The target is a bacterial HpcH/HpaI aldolase/citrate lyase domain-containing protein.

Target sequence: MELRVNRAKQKLANGEIVTIVSGITHPDDIDAVGPLGFDGIWLEGEHGATDASDLGNLTRACDIWGMTSVARINLNEQGLIYRTLDRGAQAIVVPHVNNAAEARNVVEGGKFTPKGKRGMFTSRQGLGVSNYFDSANDQPDVNSSHRGHHRMGKLR

Starting minibinder: MRIHLFSKKYNPFTADSGSSKLFIPGSPSPKKVEKAYDLDDEEDFKKLSDEEKKVFDKAKKMRSKLNEIFPDKDDPKVSDVERIRNPKLN

Structure prediction before any mutation:
């Protein structure tokens, strides 16, 4: 089985405009908007402690409708980055990325060894996925099973 | 509820001027967050190609459908989604 398609990533790679809805805090509301054809859902990951909804359930509802879950986090902190991804988010918005070192910190938190330091754990997005730890690091922009060696080195 | 439009050229994640980045785990690095487009701004619309204008028009239709599902109750301090889906706020 391959990684779940990331609709927003594919459309961005094709030069298309992506539509993302924000202001949703409950998975039932994701279901209500699912038929409308949005590409993704903006999930405000400000605090798990204020949640009326589980981030895992929110991202699960996004997956049912084929919408990209985009989780906003409030710290450029590697633990928060990988825990957010492990709860099923397909993309994150990370604050305080102003230089190359801060950008590397995001990559280190978001990618598995050898490309980063994300804890080696098969979360929901990885269940049943062959070579998950490699595939997650190098998922291509197009719908392809090719693995990243030449594609990663040739950003066209 | 708000609809955000982004592309390689028109990234809508604009809360911090250049400090916030979008990261997709299969991508090589975080990407710059650009200023969001206003669906009602005619100057933003005029800058678009014909294909991009079709997406803007579709987004306006989707916003109208979204507002039918989650009508605005005229209180900016309480989100429309919270009111509709949380009876304790009604």
């Amino acid at each position: 089985m391959e990684l779940r398609v990331n609709r927003a990533k594919q459309k961005l790679a094709n030069g298309e405009i992506v539509t993302i809805v924000s202001g949703i805090t409950h998975p039932d509301d994701i279901d209500a908007v699912g038929p409308l054809g949005f590409d993704g859902i903006w999930l405000e990951g400000e605090h798990g402690a204020t949640d009326a909804s589980d981030l895992g359930n929110l991202t699960r509802a996004c997956d049912i409708w084929g919408m990209t879950s985009v989780a906003r986090i409030n710290l450029n902190e590697q633990g928060l980055i990988y825990r957010t991804l492990d709860r099923g988010a397909q993309a994150i918005v990370v604050p305080h990325v102003n230089n190359a070192a801060e950008a590397r910190n995001v990559v280190e938190g978001g990618k598995f060894t050898p490309k980063g330091k994300r804890g080696m754990f098969t979360s929901r997005q990885g269940l049943g996925v062959s070579n998950y730890f490699d595939s997650a690091n190098d998922q291509p922009d197009v719908n392809s099973s090719h693995r990243g060696h030449h594609r990663m080195g040739k950003l066209r | 509820m708000r609809i955000h439009l982004f592309s390689k050229k028109y990234n809508p994640f604009t809360a911090d001027s250049g400090s916030s980045k979008l990261f997709i785990p299969g991508s090589p690095s975080p990407k710059k967050v650009e200023k969001a487009y206003d669906l009602d701004d005619e100057e933003d619309f005029k800058k678009l190609s014909d294909e991009e204008k079709k997406v803007f028009d579709k987004a306006k239709k989707m916003r109208s459908k979204l507002n039918e599902i989650f009508p605005d109750k005229d209180d900016p301090k309480v989100s429309d989604v919270e009111r509709i889906r949380n009876p304790k706020l009604n």

All structures and binding outcomes here come from computation, and none has been measured.

The first design changes the binder's His4 to Met and Glu52 to Gln. His4, on the first strand, lies against target Ile20 and hydrogen-bonds to Ser22, while Glu52, in a helix, touches target Ile17. Predicted affinity holds level, so the starting design remains the template for further substitutions. Met4 keeps the backbone pairing with Ile20 and trades the Ser22 hydrogen bond for packing against Ser22 and Trp42, perhaps an even exchange. Gln52 still meets Ile17.

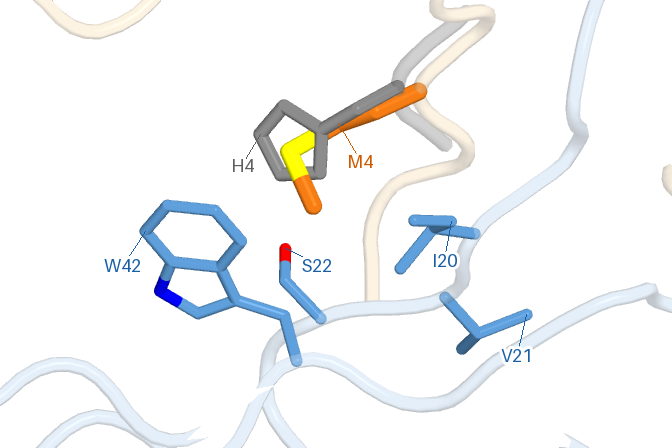
His4 to Met beside target Ile20, Val21, Ser22 and Trp42, with the old side chain gray, the new one orange and the target's residues blue. Throughout, dashed lines are the polar contacts of just the one model drawn; the text goes by what most predictions agree on, which may be fewer bonds.

Next, Phe13 to Tyr is paired with Glu52 to His. These helical binder residues rest against target Trp42 and Ile17, respectively. There is no real change in predicted affinity, and neither is kept. His52 maintains the Ile17 contact, while Tyr13 has no lasting partner, which suggests the Trp42 contact adds little in this pose.

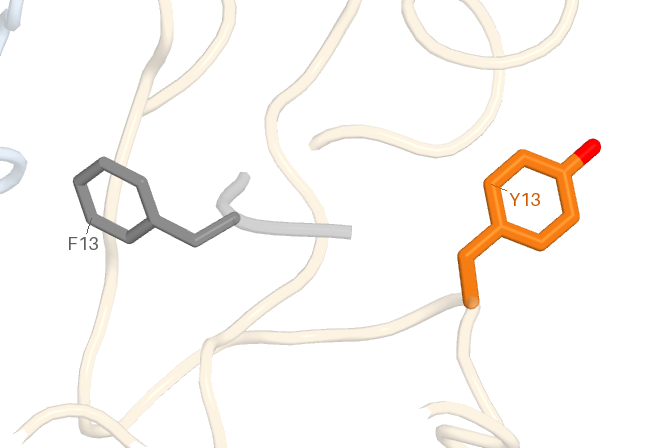
Phe13 to Tyr, with the old binder overlaid on the new pose and no target residue near enough to draw.

Two binder loop residues change together, Ser19 to Arg and Ser27 to Arg. Both serines hydrogen-bond through the backbone, Ser19 to target His96 and Val97, and Ser27 to target Lys111. The prediction comes out about even, and the template stands. Arg19 keeps the His96 bond and reaches target Asn98, and Arg27 finds target Leu12. These additions may just offset the lost bonds to Val97 and Lys111.

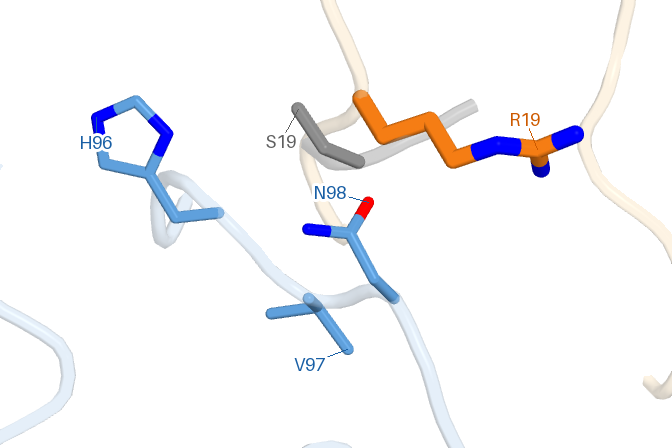
Ser19 to Arg, with target His96, Val97 and Asn98.

Ile24 to Phe alters a binder loop residue that leans on target Lys9. Predicted affinity rises, and this design becomes the template. The ring retains Lys9 and also reaches target Asn6, Ala8, Leu12 and Ala91. A broad, flat side chain probably covers this largely nonpolar patch more fully than isoleucine can.

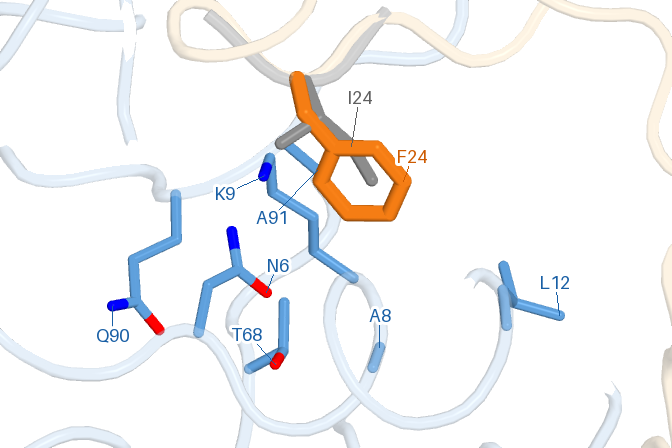
Ile24 to Phe among target Asn6, Ala8, Lys9, Leu12, Thr68, Gln90 and Ala91.

Next door, the binder's Pro25 to Asp replaces a residue that sits against target Leu85 and accepts a backbone hydrogen bond from Lys111. The result is a predicted loss, so proline stays. Asp25 forms a salt bridge with target Lys9 and a backbone bond with Gln90, but gives up Leu85. The binder's Phe23 also comes away from target Val107, Gly110 and Lys111. Proline's rigid ring may hold the loop in a shape that seats Phe23.

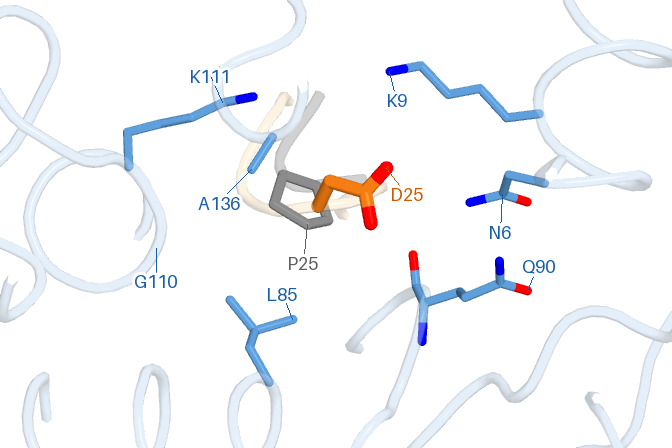
Pro25 to Asp, surrounded by target Asn6, Lys9, Leu85, Gln90, Gly110, Lys111 and Ala136.

Glu52 to Val returns to the binder helix position that touches target Ile17. Predicted affinity falls, and the substitution is dropped. Val52 still touches Ile17, so the contacts don't explain the result. Valine branches close to the backbone and may suit the helix less well than Glu, Gln or His.

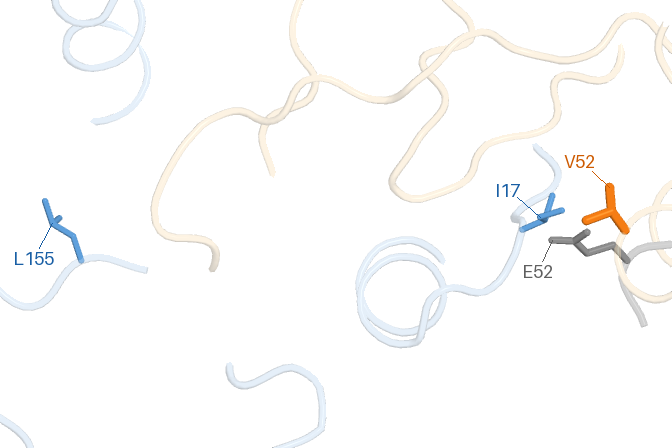
Glu52 to Val near target Ile17 and Leu155.

The following design combines Leu22 to Gly with Pro30 to Gln. Leu22, on the binder's second strand, only brushes target Leu12, Val70 and Ala91 through Val93, while Pro30 rests on target Ala103 and Val106. This brings a predicted loss, leaving the template as it is. Neither new residue holds a contact, the binder shifts, and its Lys21 loses backbone pairing with target Val94. Glycine could loosen the strand, though losing proline's packing may matter as much.

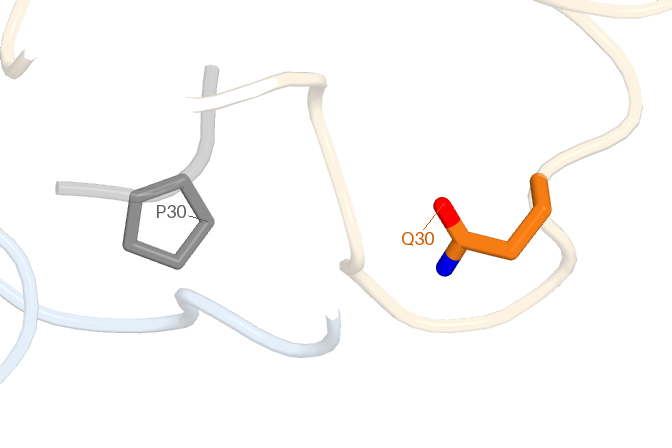
Pro30 to Gln, with the old binder superimposed on the new pose and no target residue close enough to show.

Ser19 to Thr is tried alongside Pro25 to Asp. In the template, Ser19 pairs backbones with target Val97, and Pro25 engages target Leu85 and Lys111. Predicted affinity drops, and both are set aside. The pose moves, leaving Thr19 only grazing Val97 and Asn98 and Asp25 without a steady partner. The binder's Phe23 loses its packing with target Ile92 and Val107. Asp25 is unfavorable by itself, so threonine's share is unclear.

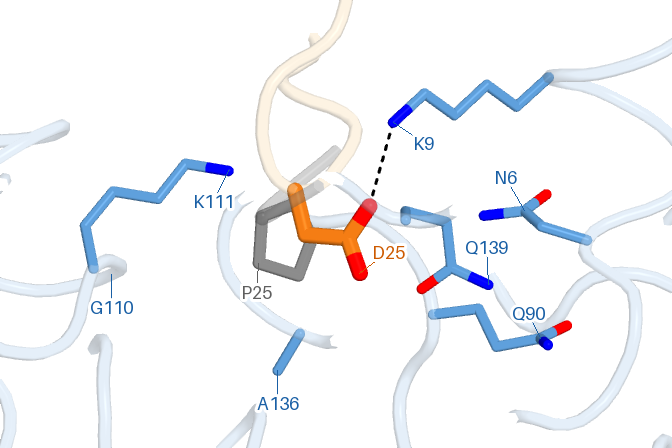
Pro25 to Asp, with target Asn6, Lys9, Gln90, Gly110, Lys111, Ala136 and Gln139.

Another design joins Pro25 to Asp with Pro87 to Gly. Pro25 lies by target Leu85 and Lys111, whereas Pro87, near the binder's end, has no regular target contact. The pair gives a predicted loss and is not kept. Asp25 now makes salt bridges to both target Lys9 and Lys111, yet the binder's Phe23 again slips off Val107 and Gly110. Matching the nearby charges apparently cannot repay the disturbed packing.

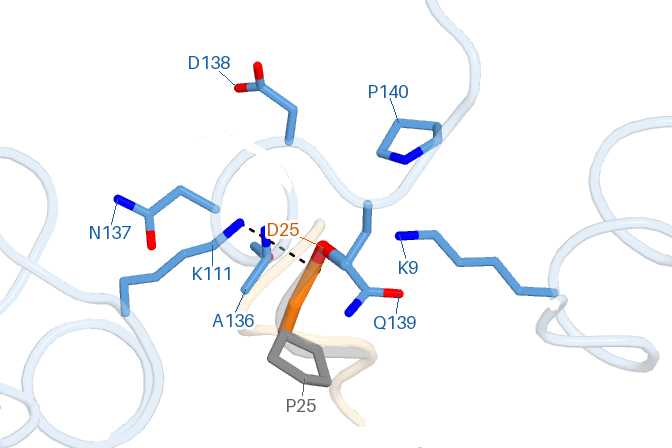
Pro25 to Asp beside target Lys9, Lys111 and the stretch from Ala136 to Pro140.

Three binder substitutions come together next: Leu22 to Val, Pro30 to Thr and Lys88 to Tyr. Leu22 lightly contacts the target around Ala91 to Val93, Pro30 meets target Ala103 and Val106, and Lys88 has no steady partner. Predicted affinity declines, so the template is unchanged. Val22 remains a glancing contact, Thr30 keeps Val106 but not Ala103, and Tyr88 hydrogen-bonds to target Asp29. Both designs that replace Leu22 and Pro30 fare worse, but neither shows which residue matters more.

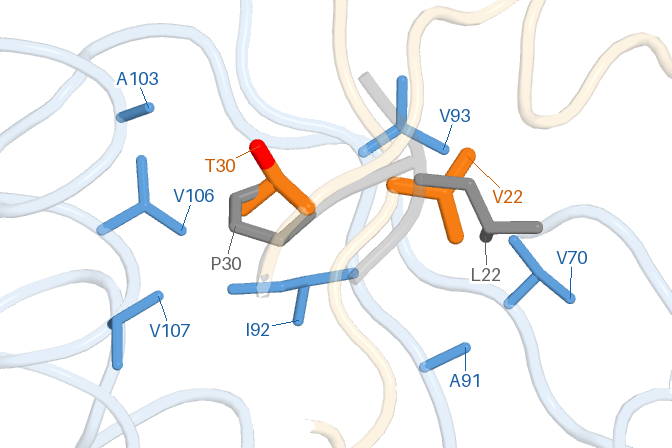
Leu22 to Val and Pro30 to Thr, with target Val70, Ala91, Ile92, Val93, Ala103, Val106 and Val107.

Ser20 to Thr and Leu66 to Val alter separate parts of the binder. Ser20, in a loop, skims target Arg72 and Val93 through Pro95, while the helical Leu66 lies against target Val21 and Val33. Together they yield a predicted gain and form the new template. Thr20 still makes only light contact, and Val66 now sits against target Phe38. The smaller valine may let the helix settle better, or threonine may steady the loop, but their contributions cannot be separated.

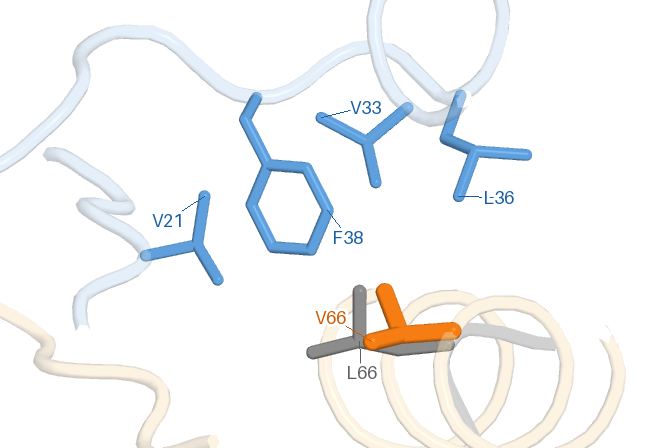
Leu66 to Val among target Val21, Val33, Leu36 and Phe38.

Arg2 to Ser is then combined with Ser29 to Asp. The binder's Arg2 pairs backbones with target Ser22, and its loop residue Ser29 just reaches target Val107. Predicted affinity falls sharply, and neither is retained. Ser2 preserves the pairing, but Asp29 has no stable contact and the pose shifts, pulling the binder's Phe23 from target Gly110 and Lys111. A negative charge beside nonpolar Val107 may be costly, although removing arginine could also contribute.

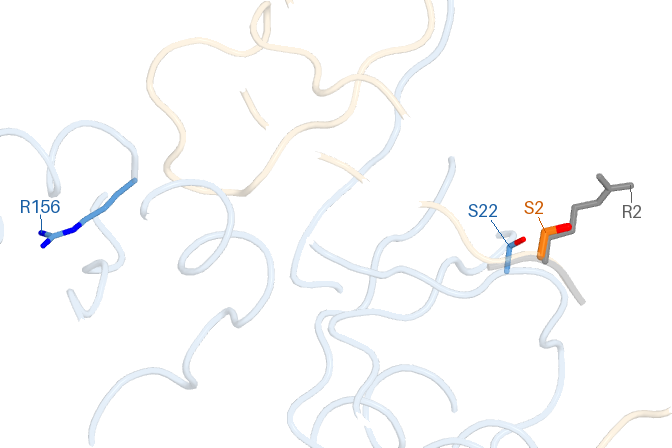
Arg2 to Ser near target Ser22 and Arg156.

The next design carries His4 to Met, Leu5 to Tyr and Ala36 to Thr. On the binder's first strand, His4 hydrogen-bonds to target Ile20 and Ser22, and Leu5 touches target Ile17 and Thr19. Ala36, on another strand, has no consistent target contact. The outcome is a predicted gain, and all three enter the template.

The first strand now lines up differently along the target. Met4 lies against Ile17 and pairs backbones with Val18 and Ile20, while Tyr5 covers Ile20, Ser22 and Trp42 and hydrogen-bonds to Ser22. The binder's Arg2 gains a bond to the backbone of target Gly15, and Thr36 remains without a partner. Tyrosine's ring and hydroxyl plausibly suit this mixed surface. Met4 made no such difference in its earlier pairing, but no design isolates Tyr5.

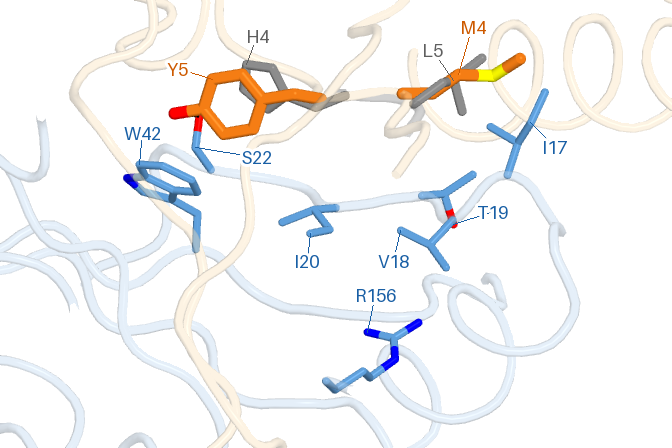
His4 to Met and Leu5 to Tyr, with target Ile17 through Ile20, Ser22, Trp42 and Arg156.

Tyr37 to Phe and Leu48 to Pro both involve binder residues near target Ile17. Tyr37 presses against it from a strand, and Leu48 grazes it from a loop. A large predicted loss follows, and the template stays. Neither replacement holds on to Ile17, and the binder moves, its Arg2 leaving target Gly15 and Ile17 for the earlier pairing with Ser22. The missing hydroxyl or proline's restricted backbone may undermine support for the first strand's new alignment.

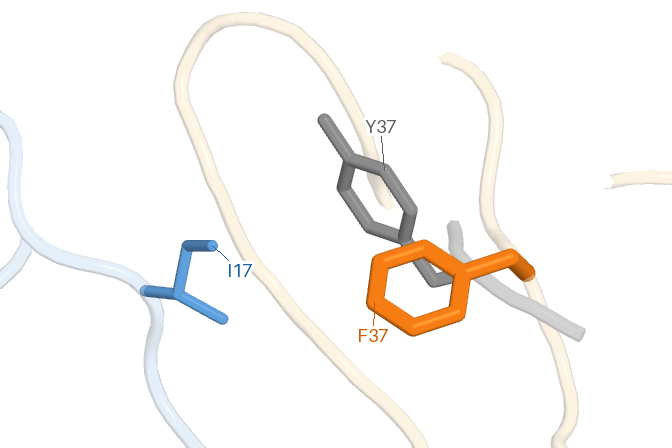
Tyr37 to Phe beside target Ile17.

Phe23 to Tyr comes with Ser29 to Asp and Asn86 to Lys. The binder's Phe23 pairs backbones with target Ile92 and nestles among Ile92, Val106, Val107, Gly110 and Lys111. Ser29 lightly touches Val107, and Asn86 has no steady contact. Predicted affinity drops steeply, and none is carried forward. The binder cannot be placed reliably, so there are no new contacts to interpret. A hydroxyl may fit poorly in Phe23's mostly nonpolar pocket, but Asp29 also appears in an earlier large predicted loss and could be responsible.

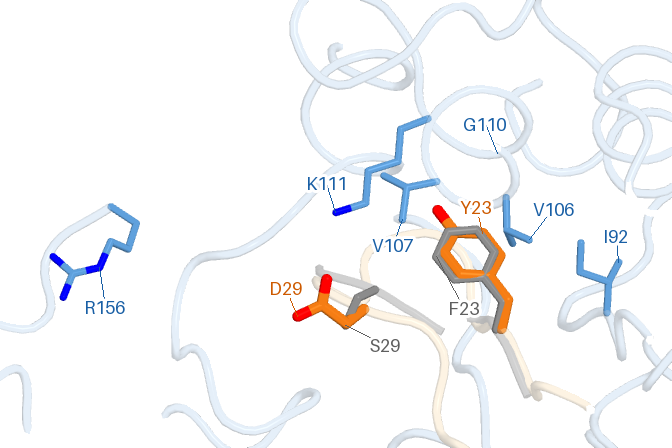
Phe23 to Tyr and Ser29 to Asp, with target Ile92, Val106, Val107, Gly110, Lys111 and Arg156.

Thr20 to Trp enlarges a binder loop residue that only skims target Val93, Val94 and Pro95. This is a predicted loss, so threonine remains. Trp20 makes fuller contact with those residues and reaches target Arg72, but the binder's Phe6 loses its packing against target Ile20. The bulky ring may gain its local contacts at the expense of the fit elsewhere.

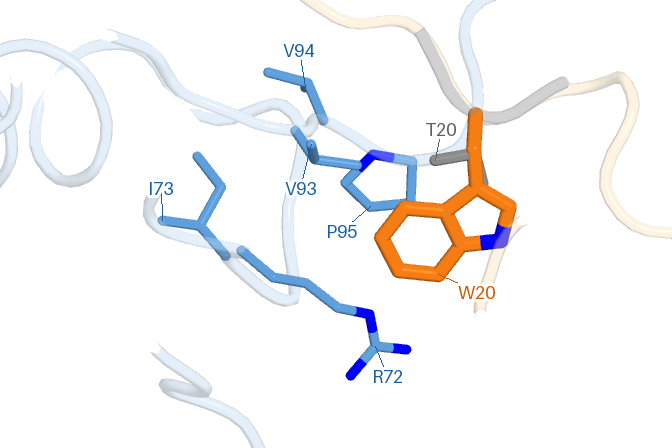
Thr20 to Trp among target Arg72, Ile73, Val93, Val94 and Pro95.

Phe24 to Trp and Gly26 to Ala change the same binder loop. Phe24 covers target Asn6, Ala8, Lys9, Leu12 and Ala91, while Gly26 makes backbone hydrogen bonds with target Ala136 and Gln139. Predicted affinity falls a long way, and both are discarded. No dependable binding arrangement emerges. Tryptophan may overfill a site that suits phenylalanine, or the loop may need a backbone shape that only glycine adopts easily.

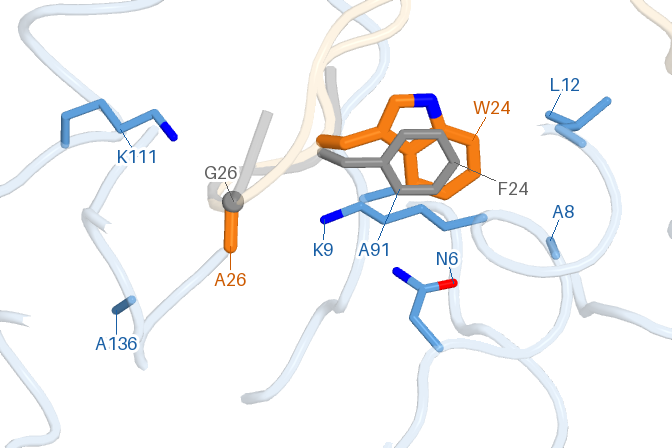
Phe24 to Trp and Gly26 to Ala, with target Asn6, Ala8, Lys9, Leu12, Ala91, Lys111 and Ala136.

The best design overall carries His4 to Met, Leu5 to Tyr, Ser20 to Thr, Ile24 to Phe, Ala36 to Thr and Leu66 to Val. It shows a large predicted gain over the start, with a confidently modelled interface.

Final minibinder: MRIMYFSKKYNPFTADSGSTKLFFPGSPSPKKVEKTYDLDDEEDFKKLSDEEKKVFDKAKKMRSKVNEIFPDKDDPKVSDVERIRNPKLN

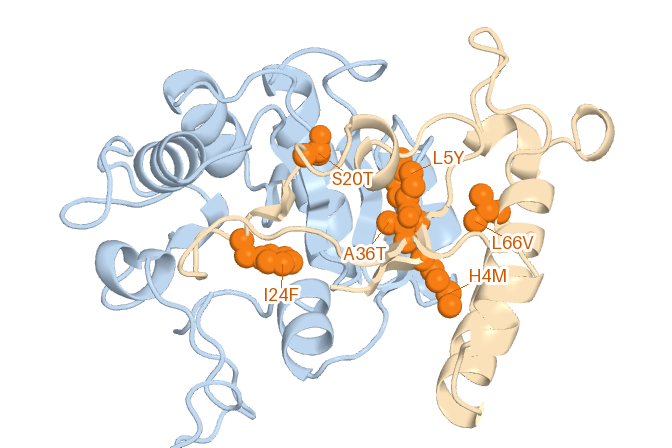
The whole final complex, with the target pale blue, the binder pale orange and side chains that differ from the start as orange spheres.

For this target, the predictions favor backbone pairing along its strands at Val18 to Ile20 and Ile92 to Val94, supported by well-fitted nonpolar side chains. The clearest preference is Phe at binder position 24, over target Leu12 and Ala91. Around it, they favor keeping Phe23 against target Val106 and Val107, along with Pro25 and Gly26. On the first strand they favor Met4 with Tyr5, whose ring meets target Trp42 and whose side chain can also hydrogen-bond near Ser22. A small residue suits binder position 20, and Thr there works together with Val66 against target Phe38.

The predictions disfavor Asp at binder position 25 even when it forms salt bridges, Trp at 20, and Val at 52, where Glu, Gln and His appear tolerated. Asp29, Tyr23, Trp24 with Ala26, Phe37 with Pro48, and replacing Leu22 and Pro30 also call for caution, though these were tried only in combinations. Added contacts are not enough to raise predicted affinity when the neighboring packing comes loose.